Student: The target is an exosome protein from a Candidatus Woesearchaeota archaeon, possibly just one domain of it: MKLAHAILITVFAKEEESLAAVKEGLVALLAFDNPENENIMIEQRIATGFNERRISIFSTKLSKERHTFQFIRRLIGLISKKDMARIRKELESRVDEECNFFLRFEKGPWNEGRKLVLTDSGECYHIRMSVAAFPAKREVALAVLRELL

The starting design is a 63-residue minibinder: GRLRVKTFPGGRLTKEKKEVVEEIKARQQELLDEGKTRSKEYKDLAKLMLKKYDVQVFIEEEN

Backbone model:
């Protein structure tokens, strides 16, 4: 059963941050020890941030049913009970009219100790899940997520 | 390609906040097009975006 059409995971690395550590944090967030064995590609782009400082952008997109299912199952297992309760309470604000579901997790706790901590900050690992809702309406996506989470 | 003002990350905004973010992006795009990304106005808007709307403003080249 398909729960999501696609999942996009993105993280910014500021010029003073270790690019390797941030990229490895993105890989560690995936349910796969070696993404290349799954043909999961990590894309890197360069952009200009505040005060003309360099930003590296790492992203990956999961679209195969096995990949999205495994990612979701693992993610739910990593999220603390407290943070999961918060996600359920805030669910209306996390789903847009296109059936995308959004989560943000702190970079520091994940990079340093593999601890997943929910955040509202723009300094995050960002997850966008295109919920497989039939029909493709926001209210249906919300119902799917309430059952899943 | 043209340089574009963008925000990261997306999502999690009410309709009203999304409209304000788009208005601020549009103003910052005007300042970028005029070469004024070091101006006080541009910098103050970028700080506002992060502090009130929880998004980072960045510039990316499009082809």
């Amino acid at each position: 059963m398909k729960l999501a059409h696609a999942i996009l995971i993105t993280v910014f690395a500021k010029e003073e941050e270790s690019l390797a550590a941030v990229k490895e944090g993105l890989v560690a967030l995936l349910a796969f020890d070696n993404p290349e064995n799954e043909n999961i590609m990590i894309e890197q782009r360069i952009a200009t941030g505040f005060n003309e400082r360099r930003i590296s952008i790492f992203s990956t997109k999961l679209s195969k049913e096995r990949h999205t299912f495994q990612f979701i199952r693992r993610l739910i297992g990593l999220i603390s009970k407290k943070d999961m309760a918060r996600i359920r309470k805030e669910l209306e604000s996390r789903v847009d009219e296109e059936c995308n579901f959004f989560l943000r997790f702190e970079k520091g706790p994940w990079n340093e100790g593999r601890k997943l901590v929910l955040t509202d900050s723009g300094e995050c690992y960002h997850i966008r899940m295109s919920v497989a809702a039939f029909p493709a309406k926001r209210e249906v996506a919300l119902a799917v997520l309430r059952e899943l989470l | 390609g043209r340089l574009r003002v963008k925000t990261f990350p997306g999502g999690r905004l009410t309709k009203e906040k999304k409209e304000v973010v788009e208005e601020i992006k549009a103003r910052q795009q005007e300042l970028l097009d005029e070469g004024k990304t070091r101006s006080k106005e541009y910098k103050d808007l970028a700080k506002l975006m992060l502090k009130k709307y929880d998004v980072q403003v960045f510039i990316e080249e499009e082809n």

Where do they meet?

Tutor: Mainly on the target's strands, which present Thr10, Phe12, Arg45 to Phe50, Arg104 and His126, and beside them around Ser93 to Glu98. All structures and outcomes here are computed rather than measured, with each edit's effect inferred from a prediction of the interface. Each candidate is built on, and compared with, the best design so far, called the reference.

Student: Binder Val57, in strand 2, grazes target Gly49 and Phe50. Does V57S gain or lose affinity?

Tutor: It loses predicted affinity. Ser57 has no steady contact, and binder Gln56 loses its hydrogen bond to the target's Gly122 backbone. Valine favors strands, so it may help hold this one in shape.

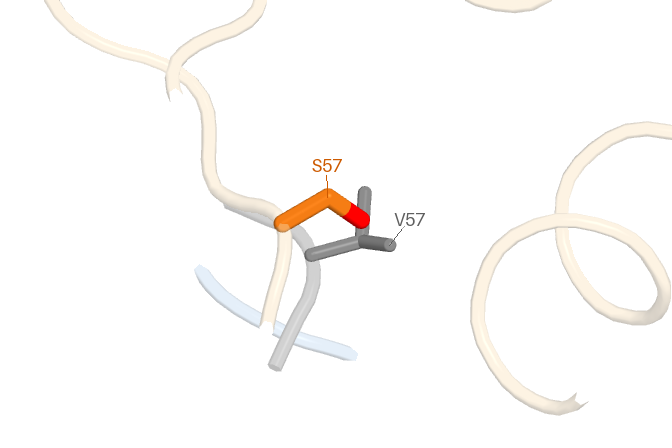
V57S, with the old side chain gray and the new one orange; target residues, blue in other close-ups, are too distant to appear. The close-ups each come from a single predicted structure, whose polar contacts are dashed; only those that persist from model to model count as bonds in the text.

Student: Binder Phe8, in strand 1, packs against target Thr10, Phe12 and His126. Does F8S improve or worsen binding?

Tutor: It worsens predicted binding. Of those partners, serine keeps only Phe12. It is probably too small and polar to cover this patch.

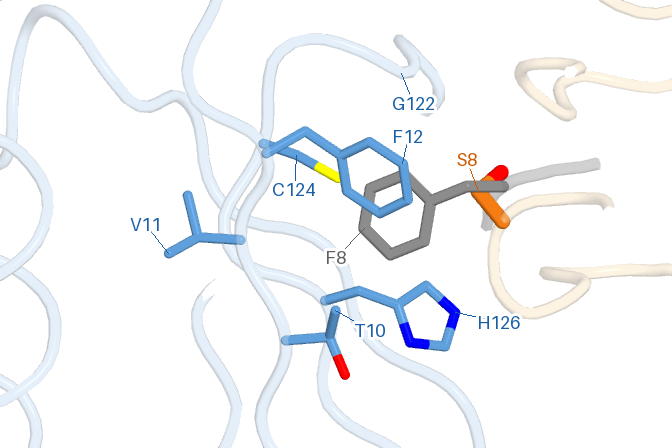
F8S beside target Thr10, Phe12 and His126.

Student: Binder Lys47 lies against target Phe50, Phe58 against target Phe12, Ala47 and Ile57, and Glu60 forms a salt bridge with target Arg45. What do K47E, F58G and E60Q together do to the complex's strength?

Tutor: They weaken it greatly in the prediction, leaving no reliable placement. Removing both a ring and a salt bridge could explain that, but no single edit can be blamed.

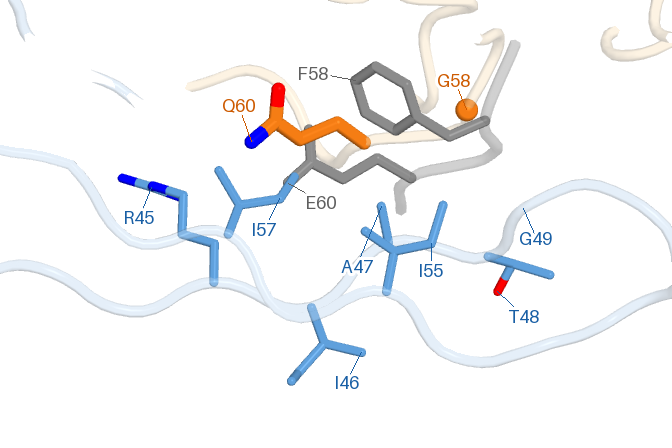
F58G and E60Q near target Arg45, Ala47 and Ile57.

Student: Take F58L alone, replacing that ring on target Phe12, Ala47 and Ile57. Better, worse or a tie?

Tutor: Worse, as modelled. Leucine keeps Phe12 and Ala47 but misses Ile57, while binder Phe8 loses target Thr10 and His126. Its shape may suit this hydrophobic patch less well.

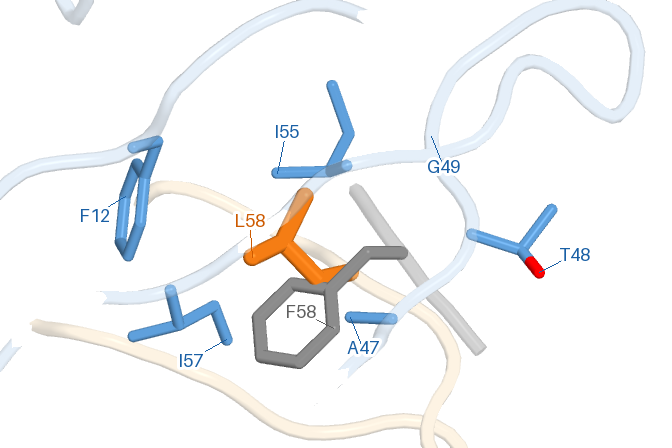
F58L among target Phe12, Ala47 and Ile57.

Student: Binder Lys47, in helix 2, rests on target Phe50. Is affinity gained or lost with K47Y?

Tutor: Much is lost, by prediction. Tyrosine hardly reaches Phe50, though that small contact change doesn't explain so large a drop.

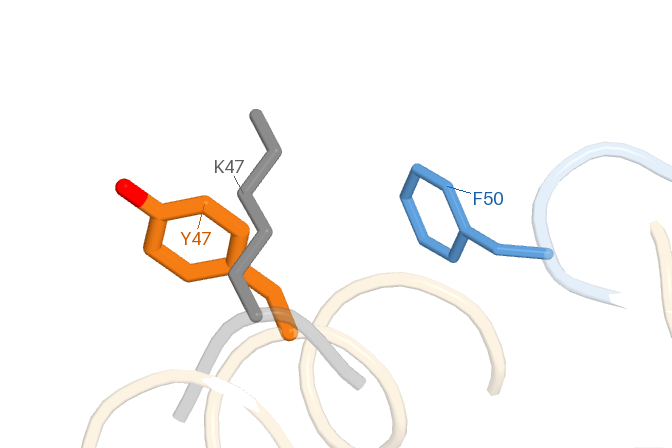
K47Y beside target Phe50.

Student: Binder Thr37, in a loop, only brushes target Glu52. Does T37K help or hurt binding?

Tutor: It hurts predicted binding badly, and the binder's position becomes uncertain. Lysine near glutamate sounds attractive, and the contacts don't explain the result.

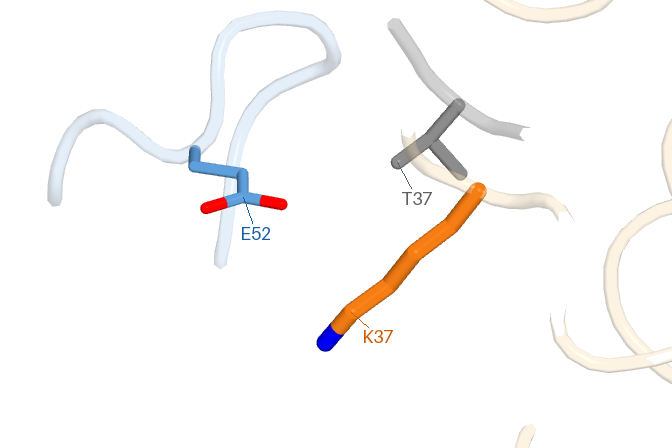
T37K near target Glu52.

Student: Binder Arg12, in a loop, has salt bridges to target Glu90 and Asp120 and a hydrogen bond to Ser93. It also packs on target Arg94, close to the like charges of that residue and Arg86. How does R12W affect the complex?

Tutor: It strengthens the modelled complex and becomes the reference. Tryptophan keeps the Ser93 bond and packs against target Ser93, Arg94, Phe102, Arg104 and Asp120. Broad packing without charge repulsion apparently outweighs the lost salt bridges.

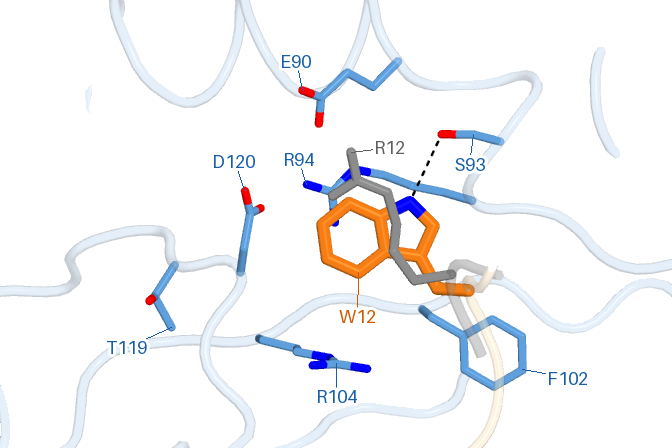
R12W among target Ser93, Arg94, Phe102, Arg104 and Asp120.

Student: Binder Ile59, in strand 2, hydrogen-bonds backbone to backbone with target Thr48. How would you tag I59P?

Tutor: Far worse in the prediction, with no dependable arrangement. Proline has no backbone NH to donate and fits strands poorly, so it probably disrupts this pairing.

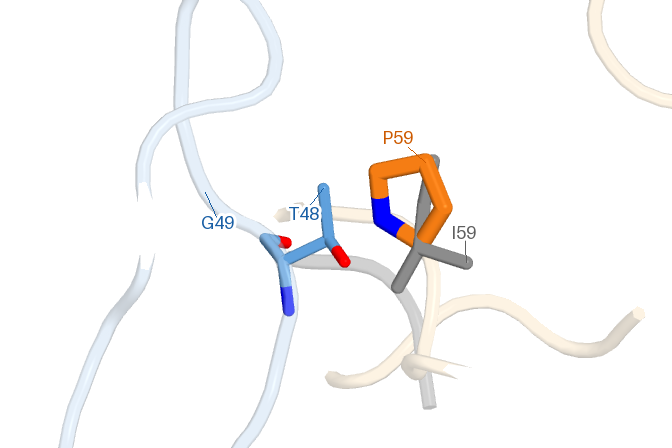
I59P laid onto the earlier design's pose, beside target Thr48 and Gly49.

Student: Binder Gln56, on the same strand, touches target Gly122 and hydrogen-bonds to its backbone. Does Q56P gain or lose affinity?

Tutor: It loses a great deal of predicted affinity, and no binding mode is clear. Proline cannot replace glutamine's side-chain bonding and may also distort the strand.

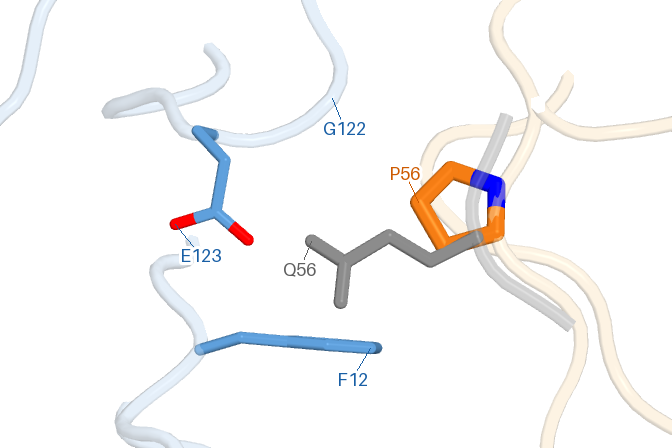
Q56P near target Phe12 and Gly122.

Student: Binder Lys43, in helix 2, packs on target Phe50 and hydrogen-bonds to Asn51. Does K43A improve or worsen binding?

Tutor: Neither; it looks neutral in the prediction, so Lys43 stays. Alanine still touches Phe50, and binder Tyr42 joins it. The Asn51 bond seems dispensable.

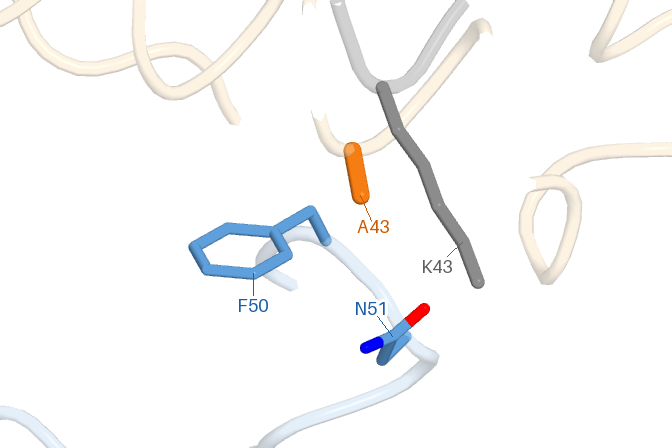
K43A beside target Phe50 and Asn51.

Student: Back to binder Lys47, lying on target Phe50. What does K47F do to the complex's strength?

Tutor: Nothing notable is predicted, and lysine stays. Phenylalanine finds no lasting contact. Tyrosine fared much worse, but on an earlier reference, so we can't simply blame its hydroxyl.

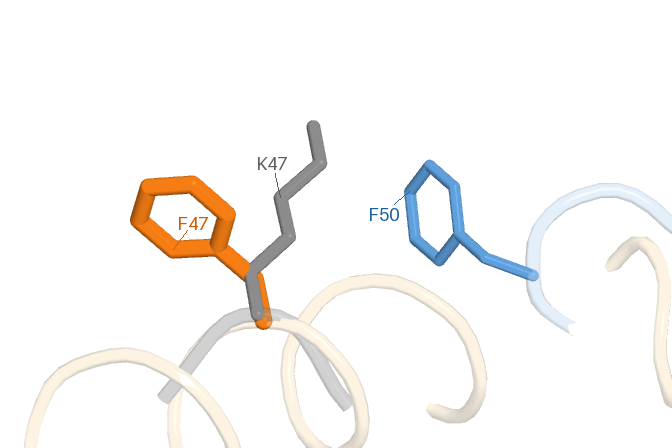
K47F beside target Phe50.

Student: F8L replaces the binder ring on target Thr10, Phe12 and His126. Better, worse or a tie?

Tutor: Better, as computed, and it is the new reference. Leucine keeps Phe12 and His126, and the binder shifts. Its Pro9 trades packing for a backbone hydrogen bond to target His126, while its Trp12 gains a backbone bond to target Ser93 and packs on Val95. The benefit may come from this repositioning.

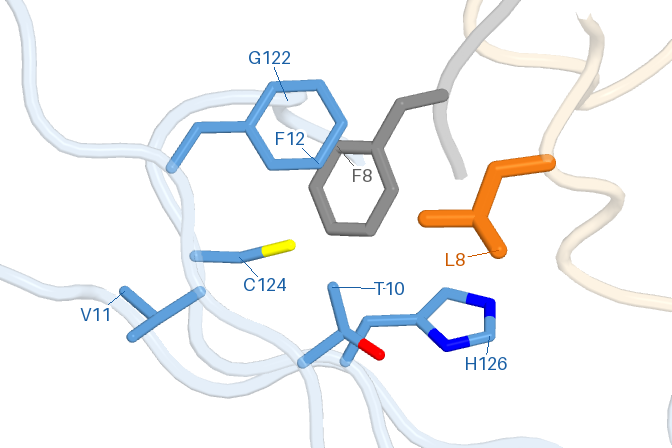
F8L beside target Thr10, Phe12 and His126.

Student: Binder Pro9 now has that His126 bond. Trp12 bonds to target Ser93 and packs on Val95, Asp96, Glu97 and Arg138. Gln56 touches target Phe12 and bonds to Arg104 and Gly122. Do P9F, W12H and Q56P together gain or lose affinity?

Tutor: They lose heavily in predicted affinity. Phe9 touches a broad patch, but His12 moves to target Arg94 and Phe102, Pro56 lacks glutamine's hydrogen bonds, and binder Asp54 loses its salt bridge to target Arg104. Q56P is a suspect, given its effect alone, but the other edits' shares are unknown.

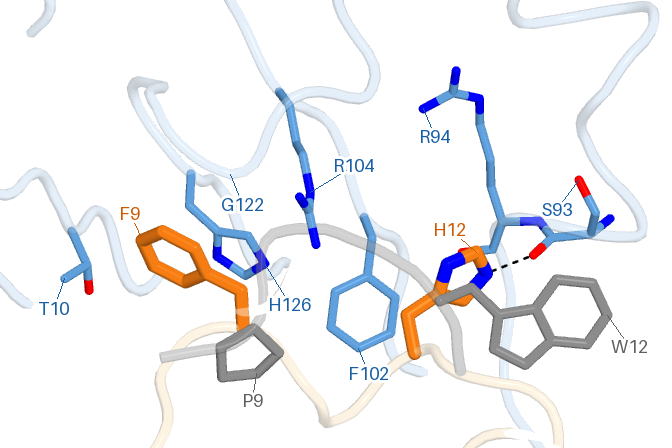
W12H and P9F, with the old binder laid onto the new pose, near target Arg94, Phe102 and His126.

Student: Binder Gly11 skims target Ser93, Arg94 and Phe102, Lys43 contacts target Phe50 and Asn51, and Ile59 pairs with and packs on target Thr48. Do G11Y, K43E and I59T improve or worsen binding?

Tutor: Together they sharply worsen predicted binding. Yet Tyr11 hydrogen-bonds to target Arg86, Glu90, Arg94 and Asp120, and Thr59 keeps the pairing, though Glu43 loses Asn51. The contacts give no clear cause; perhaps the loop needs glycine's flexibility.

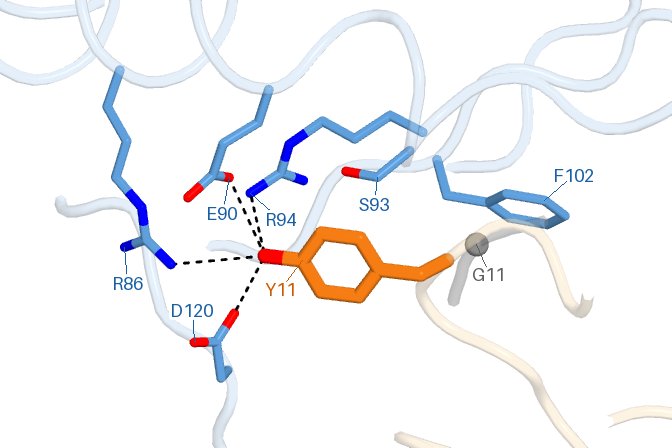
G11Y among target Arg86, Glu90, Arg94 and Asp120.

Student: Binder Leu8 packs on target Phe12 and His126, Pro9 bonds to that histidine, and Gly10 lightly touches target Phe102, Arg104 and His126. What do L8F, P9A and G10Y do to the complex?

Tutor: They strengthen it in the prediction, and all are carried into the reference. Phe8 regains target Thr10, and Ala9 makes little contact. Tyr10 bonds through its backbone to target His126 and packs there and on Arg104, Gly122 and Cys124. Binder Lys18 gains a salt bridge to target Glu98, while Trp12 loses its Ser93 backbone bond. Fuller coverage may help, but the credit belongs to the set.

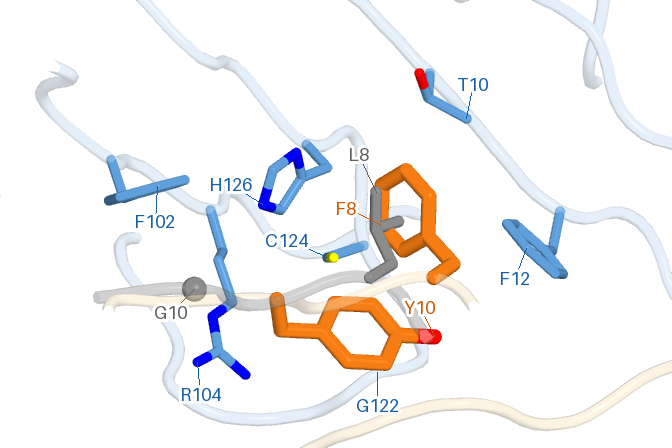
G10Y and L8F near target Thr10, Phe12, Arg104 and His126.

Student: Binder Lys47 still leans on target Phe50. Which tag fits K47S?

Tutor: A predicted tie, so the reference stands. Serine makes no stable contact, suggesting that lysine's packing contributes little here.

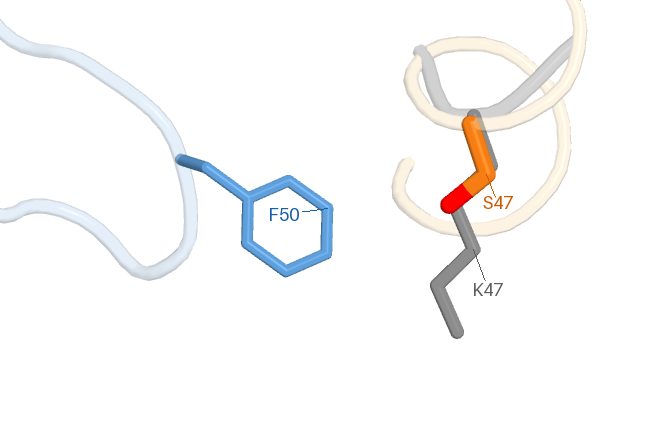
K47S beside target Phe50.

Student: Binder Phe8 covers target Thr10, Phe12 and His126, Asp54 forms a salt bridge with target Arg104, and Phe58 covers target Phe12, Ala47, Ile55 and Ile57. Is affinity gained or lost with F8M, D54E and F58M?

Tutor: Predicted affinity falls steeply, with no trustworthy pose. Flexible methionines and a longer acid may loosen the fit, but their effects can't be separated.

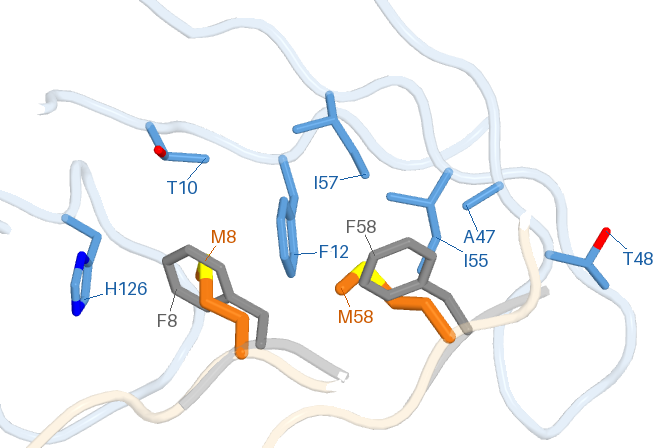
F58M and F8M near target Thr10, Phe12, Ala47 and Ile57.

Student: Does F58I alone, on that same patch from target Phe12 to Ile57, improve or worsen binding?

Tutor: Neither, as modelled, and Phe58 stays. Isoleucine keeps only target Ala47 and Ile55. Its preference for strands might compensate where leucine didn't, although the references differ.

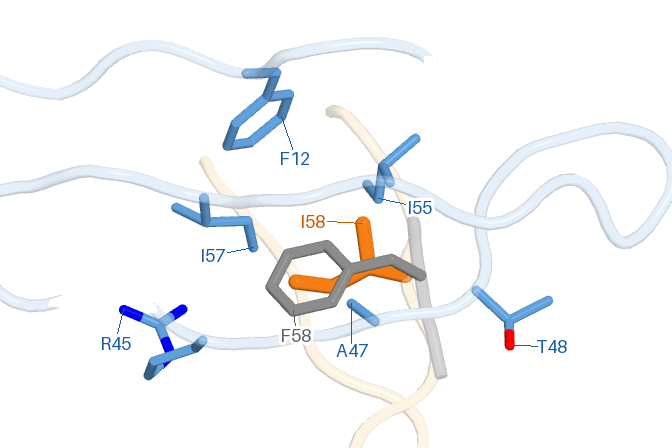
F58I near target Phe12, Ala47, Ile55 and Ile57.

Student: Binder Tyr10 packs on target Arg104, Gly122, Cys124 and His126, with a backbone bond to the histidine. What does Y10L do to the complex's strength?

Tutor: Nothing notable in the prediction, so tyrosine stays. Leucine loses Cys124 but keeps the rest and adds a backbone bond to Arg104. An aromatic ring appears optional.

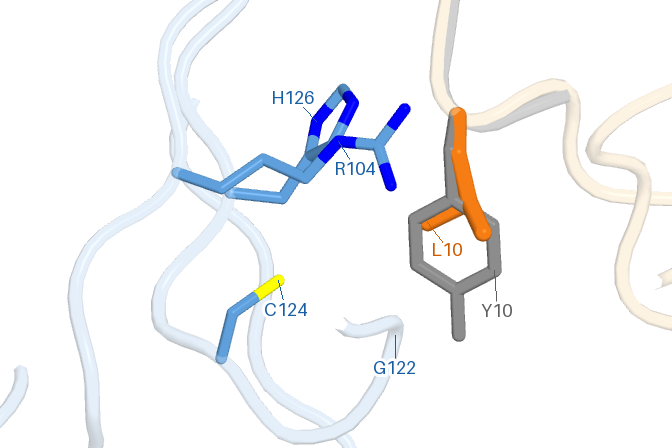
Y10L among target Arg104, Gly122, Cys124 and His126.

Student: Which design is best overall?

Tutor: The one carrying P9A, G10Y and R12W, with position 8 back to phenylalanine: GRLRVKTFAYGWLTKEKKEVVEEIKARQQELLDEGKTRSKEYKDLAKLMLKKYDVQVFIEEEN

Its predicted binding is far better than the starting design's, and its interface is modelled with confidence.

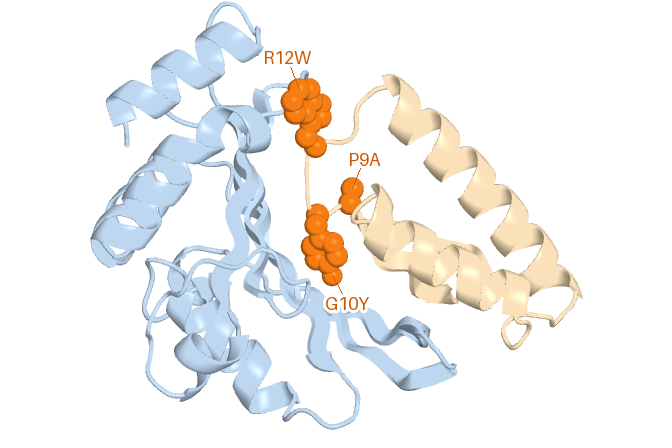
The final complex, target pale blue and binder pale orange, with side chains that differ from the start as orange spheres.

Student: So what does this target want from a binder?

Tutor: The predictions favor hydrophobic cover on its strands. Binder position 8 suits phenylalanine or leucine against target Phe12 and His126. Position 10, alongside Ala9, takes tyrosine or leucine against target Arg104 and His126. Position 58 takes phenylalanine or isoleucine against target Ala47 and Ile55. At position 12 they favor tryptophan over arginine, with the ring ending up against target Val95 to Glu97 and Arg138.

They also favor an intact strand 2, with Val57, Gln56 and the backbone of Ile59 paired to target Thr48. The best design has salt bridges from binder Lys18, Asp54 and Glu60 to target Glu98, Arg104 and Arg45, respectively, though none is tested alone. Positions 43 and 47 tolerate smaller side chains.

The predictions argue against proline at 56 or 59, serine at 8 or 57 and lysine at 37. Tyrosine at 47 and leucine at 58 also fare poorly, at least on the starting design.